Nanobody design against a rosid histidine-containing phosphotransfer protein

A phenylalanine on a helix marked this site on the target, a histidine-containing phosphotransfer protein from rosids. Around it lay aliphatic side chains, serines, glutamates and a short loop. Every structure and every verdict on binding here came from prediction, not measurement.

Target sequence: MMLLLKELLNDNYKEIEQLEDDDNPGFLEEVFDSFWSNSTQLLASIEEDMYKTPPDYISMDKNLHQLKGSSASVGANKIRITVDIIREHLKEENLEIAKGSLRKLKMEHTTLKFKLDDYFQLLKQLGAAGP

Starting nanobody: QVQLQESGGGTVQPGGSLKLSCSAAPELARSIQNMGWFRQAPGQEREFVAGIYLGIGRTYYADSVKGRFTISRDNAMNAVYLQMNSVKAEDTAVYYCAAGGIFGRLDREEYYDYWGQGTQVTVSS

Structure prediction before any mutation:
Amino acid sequence: MMLLLKELLNDNYKEIEQLEDDDNPGFLEEVFDSFWSNSTQLLASIEEDMYKTPPDYISMDKNLHQLKGSSASVGANKIRITVDIIREHLKEENLEIAKGSLRKLKMEHTTLKFKLDDYFQLLKQLGAAGP
Amino acid sequence: QVQLQESGGGTVQPGGSLKLSCSAAPELARSIQNMGWFRQAPGQEREFVAGIYLGIGRTYYADSVKGRFTISRDNAMNAVYLQMNSVKAEDTAVYYCAAGGIFGRLDREEYYDYWGQGTQVTVSS
Repeated sequence: MMLLLKELLNDNYKEIEQLEDDDNPGFLEEVFDSFWSNSTQLLASIEEDMYKTPPDYISMDKNLHQLKGSSASVGANKIRITVDIIREHLKEENLEIAKGSLRKLKMEHTTLKFKLDDYFQLLKQLGAAGP
Repeated sequence: QVQLQESGGGTVQPGGSLKLSCSAAPELARSIQNMGWFRQAPGQEREFVAGIYLGIGRTYYADSVKGRFTISRDNAMNAVYLQMNSVKAEDTAVYYCAAGGIFGRLDREEYYDYWGQGTQVTVSS
């Protein structure tokens, strides 16, 4: 599980994992639940703005900036990188390329969520032997 | 350019209350995950008071203020507050707001990259 996640997460994830202990139970999962809630809303807003006539470039960049920050904080490095790519394409007004990169971003987001949900469920099964 | 701005300091009587505020500039607010309050009395080392993980709302307090002080956040305004109740003479200090972009222990100064200028709180009869 940890080895499979190494390509998707950087050392910032490790810091979050190390904060979970007997005095801070459930911290890791709570941080990622918050991240999934916020990132899902941001992706929906970015996509809506991208398909407006005309596209809302100011709103897209604001939301992409926020997604970059939250992704960096949780160590979601592939997502952060794809966000930066989208921001560069939008800066050049390459909208159709940005739409393609958004589809990639949504796939990376879904993949990470699936793998982390799987991993957190495993941790719960191991912890359920305790309580 | 001011990135964190404290306000609300002043003089208060023992047993009284005071509310401090700290605002993060919009660009900073998009990249921070932790905020906290530290304080420094004359001749003392700066000490942790209270901290919060902005995204999830978990709060942590120094033992000396637990039950008397409350840290809270305003997500819409990118701000945190410190409600100080039942204040004591030993609460007299300059109070600093701090913010960090990486998750870490809230009571450790090393996890805060941005610091305000400080606001004086004086508890006197």

Numbering ran sequentially along each chain, not by an antibody scheme. All mutations were in the binder, and each step was compared with the parent, the best design up to then.

1. Gly55 to Met changed a CDR2 residue whose backbone hydrogen-bonded to target Ser34. The result was a predicted gain, and the variant became the parent. Met55 kept that bond and packed against target Val31, Ser34 and Val74, probably covering nonpolar surface that glycine had left bare. Binder Arg30 also ceased to sit near the like charge of target Lys62.

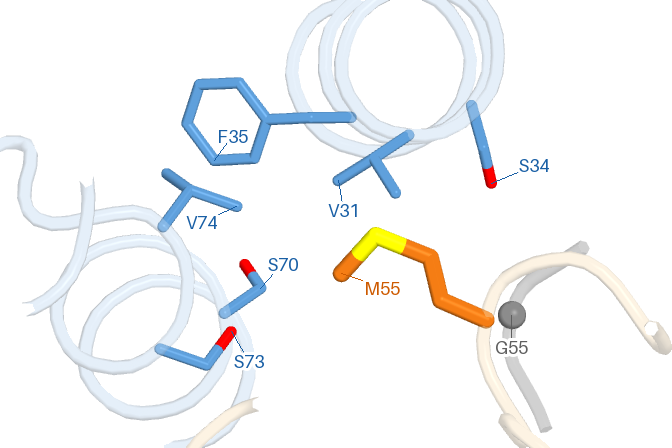
Gly55 to Met, with the old residue in gray, the new in orange, and target residues including Val31, Ser34 and Val74 in blue. Throughout, dashed lines are the polar contacts of just the one model drawn; some don't hold up in repeat predictions, and the text doesn't count them.

2. Arg30 to Gly in CDR1 came with Gly104 to Ser in CDR3. Arg30 had rested on target His65, and Gly104 had grazed target Leu19. The pair gave a predicted gain and was kept. Both new residues made only light contact, but the backbones of binder Glu27 and Ala29 now hydrogen-bonded to His65, and Met55 reached target Phe35. Removing the arginine may have let CDR1 settle closer, though neither mutation was tested alone.

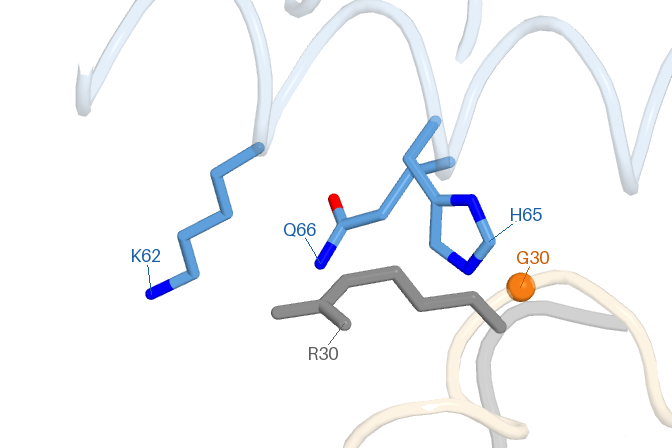
Arg30 to Gly beside target Lys62, His65 and Gln66.

3. Gly101 to Glu and Phe103 to Tyr both fell in CDR3. Gly101 had brushed target Ser73, while Phe103 had packed against target Ile16, Phe27, Val31 and Ser73. Predicted binding was about level, so the parent stayed. Tyr103 kept the ring's contacts, and Ser73 gained hydrogen bonds from binder Gln33 and the Glu101 backbone. Met55 lost some packing, which may have offset them.

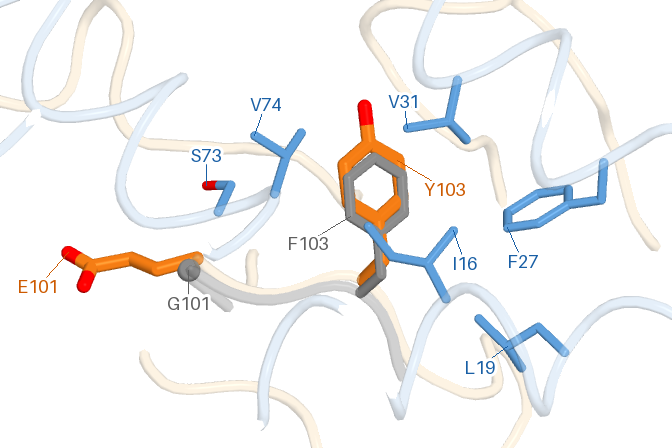
Phe103 to Tyr and Gly101 to Glu, with target Ile16, Phe27, Val31 and Ser73.

4. Phe103 to Tyr was made alone, on the ring facing target Ile16, Phe27, Val31 and Ser73. It brought neither a predicted gain nor a loss and was not kept. Tyrosine met the same residues, while Met55 again lost packing on target Ser34, Phe35 and Ser70. The patch apparently accepted either aromatic ring.

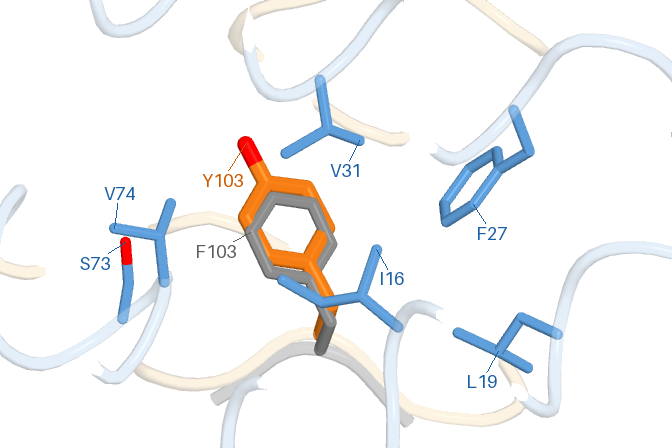
Phe103 to Tyr among target Ile16, Leu19, Phe27, Val31 and Ser73.

5. Met55 to Asn replaced a side chain lying against target Val31, Ser34, Phe35, Ser70 and Val74. A predicted loss followed, and methionine stayed. Asn55 only skimmed Val31 and Ser34, its backbone bond to Ser34 was gone, and binder Glu27 let go of target His65. A short polar amide seemed a poor match for this largely nonpolar surface.

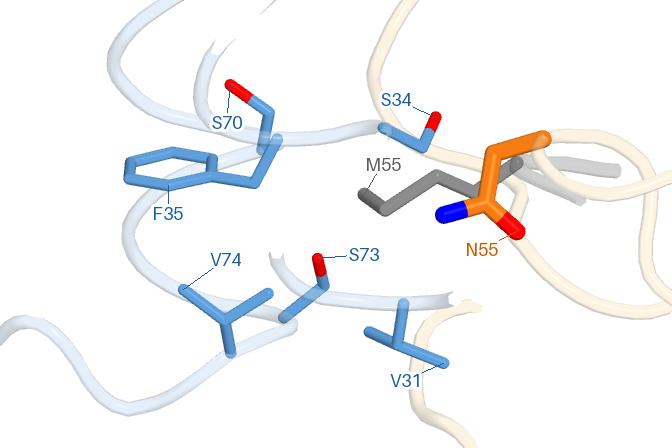
Met55 to Asn near target Val31, Ser34, Phe35 and Val74.

6. Ile102 to Leu altered the CDR3 residue resting on target Asn12. The prediction hardly moved, and the parent was retained. Leu102 touched Asn12 more lightly, and the binder lost the Glu27 bond to target His65 and the Met55 contact with target Phe35. These contact losses carried no evident cost.

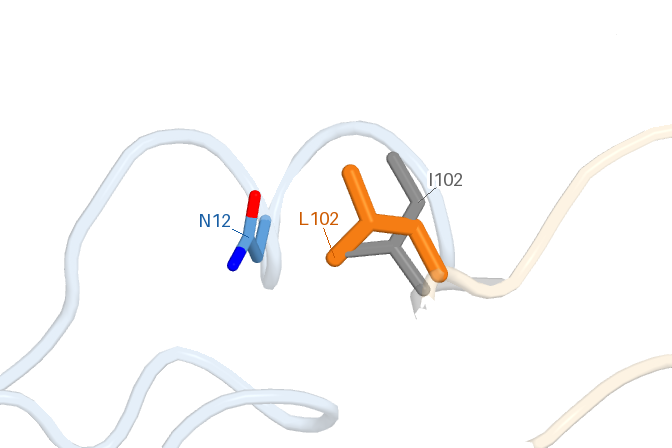
Ile102 to Leu next to target Asn12.

7. Tyr53 to Leu in CDR2 was combined with Gly101 to Pro, Ile102 to Val and Ser104 to Tyr in CDR3. Tyr53 had leaned on target Phe27 and Ile102 on target Asn12, while Gly101 and Ser104 had grazed target Ser73 and Leu19, respectively. The predicted loss was large, and the set was dropped. The binder could not be placed reliably, so contacts offered no explanation. Losing the ring at 53 or constraining CDR3 with proline could have contributed.

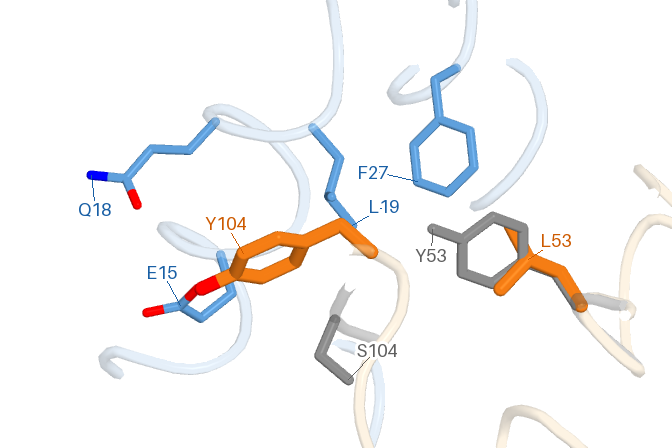
Ser104 to Tyr and Tyr53 to Leu, laid onto the parent's pose, with target Glu15, Gln18, Leu19 and Phe27.

8. Ser31 to Asn in CDR1 joined Ile102 to Leu, Phe103 to Tyr and Tyr111 to Lys in CDR3. Ser31 had lightly touched target His65 and Gly69, Ile102 had met target Asn12, Phe103 had covered the patch around target Phe27, and Tyr111 had lacked a steady partner. A predicted gain made this the new parent. Asn31 hydrogen-bonded to His65 and the Gly69 backbone, Leu102 and Tyr103 kept the earlier contacts, and Lys111 made no lasting contact. Binder Ala29 lost its His65 bond, and Met55 lost some packing. Since the mutations at 102 and 103 had each been neutral, the longer reach of Asn31 was a plausible cause, but it was not isolated.

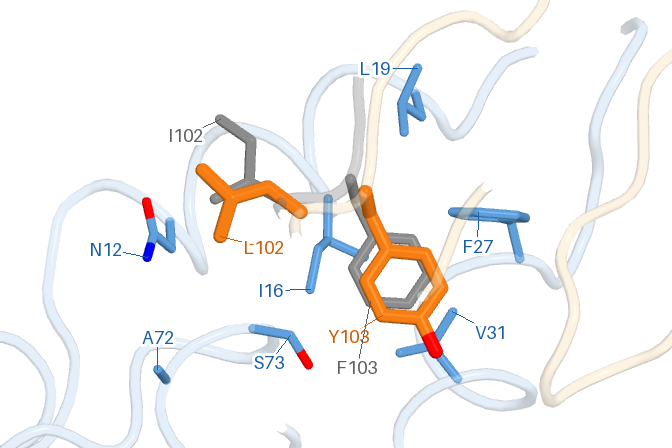
Phe103 to Tyr and Ile102 to Leu, with target Asn12, Ile16, Phe27 and Ser73.

9. Asn31 to Asp, Leu102 to Ile, Tyr103 to Lys and Ser104 to Tyr were made together. On the target, Asn31 had bonded to His65 and Gly69, Leu102 had met Asn12, Tyr103 had covered the Phe27 patch, and Ser104 had brushed Leu19. The variant was discarded after a large predicted loss. Lys103 lay against target Glu15, while Ile102 took its place on target Ile16, Phe27 and Val31. Asp31 had no steady contact, and Tyr104 only faint ones. The charged lysine probably avoided the hydrophobic patch, and the missing Asn31 bonds may have added to the cost.

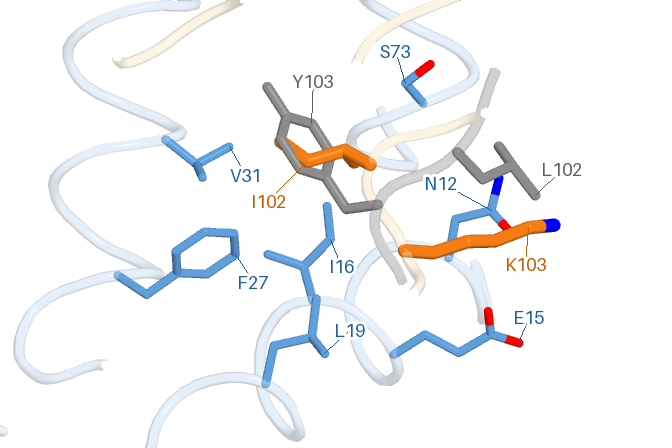
Tyr103 to Lys and Leu102 to Ile, with target Asn12, Glu15, Ile16, Phe27 and Val31.

10. Ala29 to Pro, Tyr53 to Glu, Gly101 to Ser and Leu102 to Pro spanned all three CDRs. Ala29 had skimmed target His65 and Gln66, and Gly101 target Ser73, while Tyr53 and Leu102 had rested on target Phe27 and Asn12, respectively. A large predicted loss left the parent in place. No trustworthy pose emerged. A charge beside Phe27 and prolines in the loops were possible causes that could not be separated.

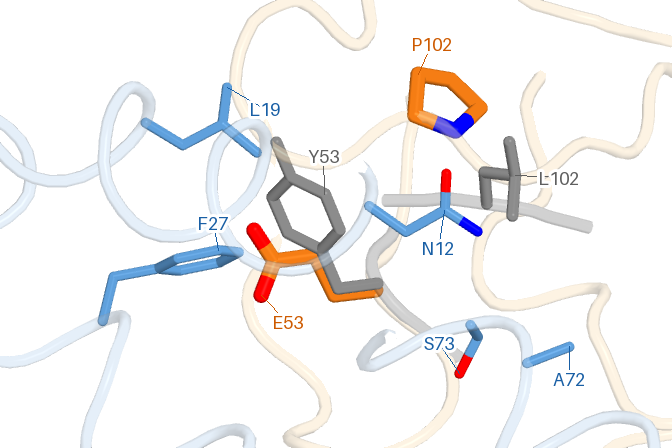
Leu102 to Pro and Tyr53 to Glu, laid onto the parent's pose, with target Asn12, Phe27 and Ser73.

11. Gly30 to Phe was paired with Asn31 to Ser in CDR1. Gly30 had grazed target Gln66, Gly69 and Ser70, and Asn31 had bonded to target His65 and Gly69. The outcome was a predicted loss, and neither was kept. Phe30 packed against Gln66, but Ser31 held no steady contact. The new packing apparently did not repay the lost hydrogen bonds, or bulk at 30 was itself unwelcome.

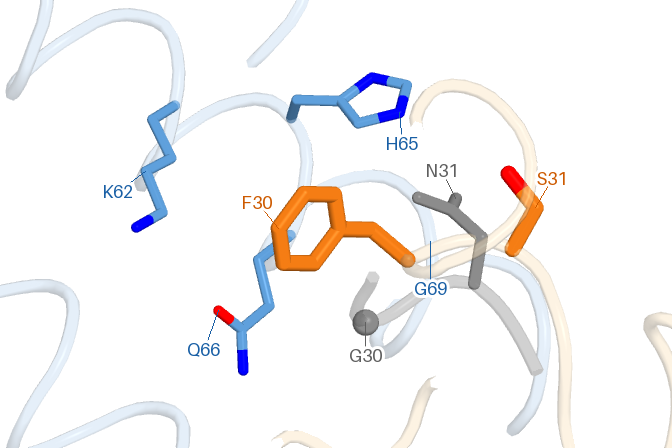
Gly30 to Phe and Asn31 to Ser near target Lys62, His65, Gln66 and Gly69.

12. Ile56 to Lys changed a CDR2 residue nestled against target Phe27, Glu30 and Val31. It produced a predicted loss, so isoleucine remained. Lys56 packed only against Glu30, without a salt bridge, and Met55 lost its backbone bond to target Ser34. Hydrophobic cover seemed to matter more here than an opposite charge near the glutamate.

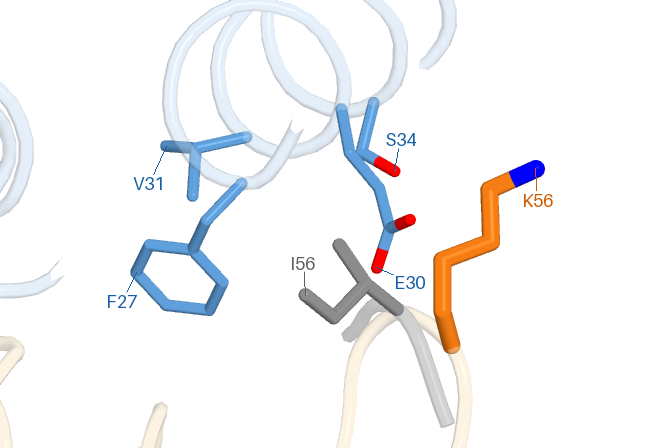
Ile56 to Lys with target Phe27, Glu30, Val31 and Ser34.

13. Arg58 to Leu replaced a CDR2 residue that had hydrogen-bonded to target Asn24 and the Pro25 backbone, lain on target Phe27 and formed a salt bridge with target Glu30. This single mutation caused a large predicted loss and was rejected. The pose shifted, leaving Leu58 against target Glu30, Val31 and Ser34. Despite some new contacts, the bonds from Asn31 to target His65 and from Met55 to Ser34 disappeared. Arginine's polar network, which leucine could not supply, had probably fixed the binder's orientation.

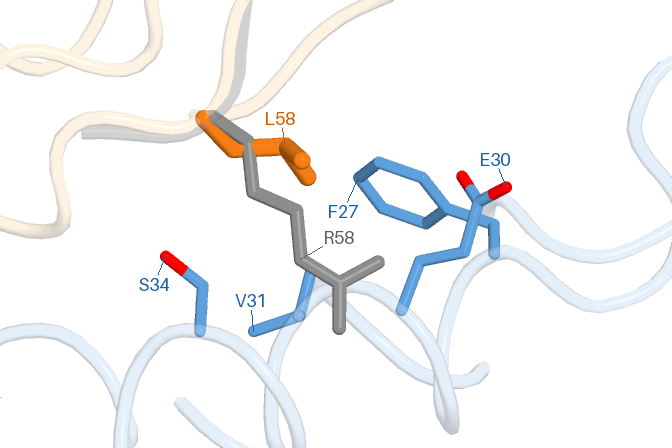
Arg58 to Leu, with the parent laid onto the new pose, near target Phe27, Glu30, Val31 and Ser34.

14. Glu27 to Asp, Tyr53 to His, Tyr60 to Phe and Tyr103 to Glu came as a set. The Glu27 backbone had bonded to target His65, Tyr60 in CDR2 had bonded to target Asn24, and Tyr53 and Tyr103 had both pressed on target Phe27. The parent stayed, as the predicted loss was large. With no dependable pose, the cause remained uncertain, although a carboxylate at 103 would be expected to suit the hydrophobic patch poorly.

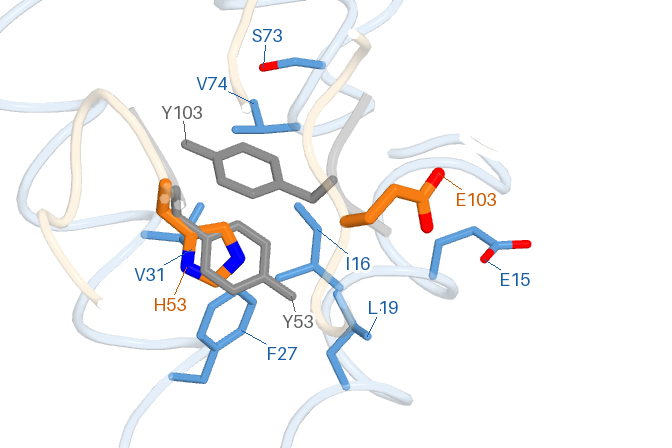
Tyr103 to Glu and Tyr53 to His, laid onto the parent's pose, with target Glu15, Ile16, Phe27 and Val31.

15. Asn31 to Asp and Arg58 to Tyr accompanied Leu102 to Ser and Ser104 to Tyr. On the target, Asn31 had engaged His65 and Gly69, and Arg58 had held Asn24, Pro25, Phe27 and Glu30; Leu102 had met Asn12, and Ser104 had brushed Leu19. Together they gave a predicted loss and were not adopted. Tyr58 packed against Asn24, Phe27 and Glu30 without arginine's polar bonds. Asp31 kept only the His65 bond, Ser102 and Tyr104 made light contact, and Met55 lost its bond to target Ser34. Tyrosine may have partly stood in for arginine, but the other mutations blurred the comparison.

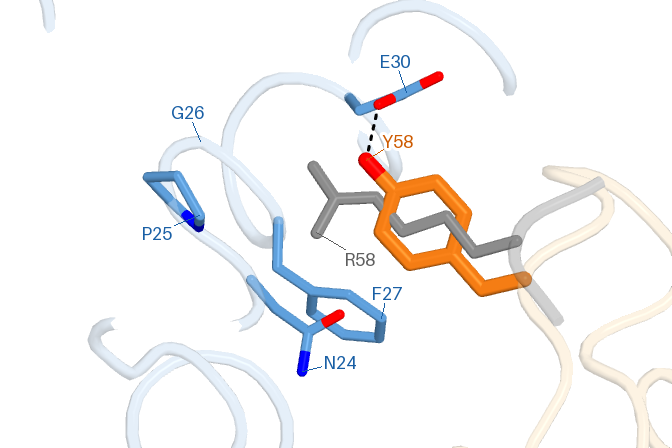
Arg58 to Tyr beside target Asn24, Pro25, Gly26, Phe27 and Glu30.

The best design came from step 8 and showed a large predicted gain over the start, with a confidently modelled interface. It carried Arg30 to Gly, Ser31 to Asn, Gly55 to Met, Ile102 to Leu, Phe103 to Tyr, Gly104 to Ser and Tyr111 to Lys.

Final nanobody: QVQLQESGGGTVQPGGSLKLSCSAAPELAGNIQNMGWFRQAPGQEREFVAGIYLMIGRTYYADSVKGRFTISRDNAMNAVYLQMNSVKAEDTAVYYCAAGGLYSRLDREEKYDYWGQGTQVTVSS

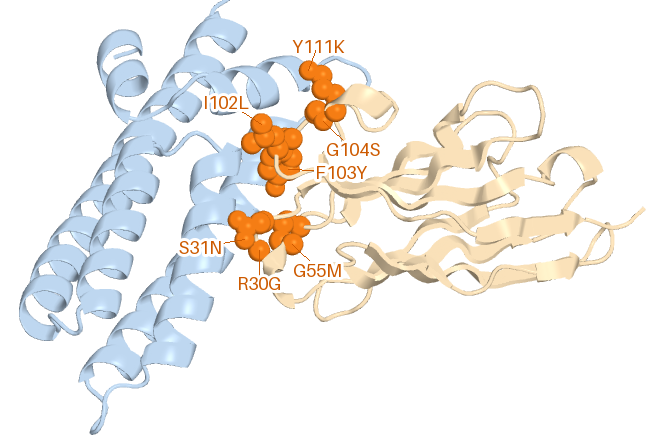
The final complex, with the target in pale blue, the binder in pale orange, and side chains that differ from the start as orange spheres.

The predictions favored a binder that surrounded target Phe27 with hydrophobic groups: Ile56, either Phe or Tyr at 103, and probably Tyr53, which was never mutated alone. They favored Arg58 to link target Glu30 with the Asn24 and Pro25 loop, and methionine over glycine or asparagine at 55, although its packing varied between models. Near target His65, a small residue at binder position 30 and a hydrogen-bonding Asn31 appeared helpful, on evidence from combined mutations only. Position 102 accepted Ile or Leu. The clearest things to avoid were leucine at 58, lysine at 56 and a short polar side chain at 55. Charges at 53 or 103 and prolines in the contact loops were also suspect, having appeared only in combinations with large predicted losses.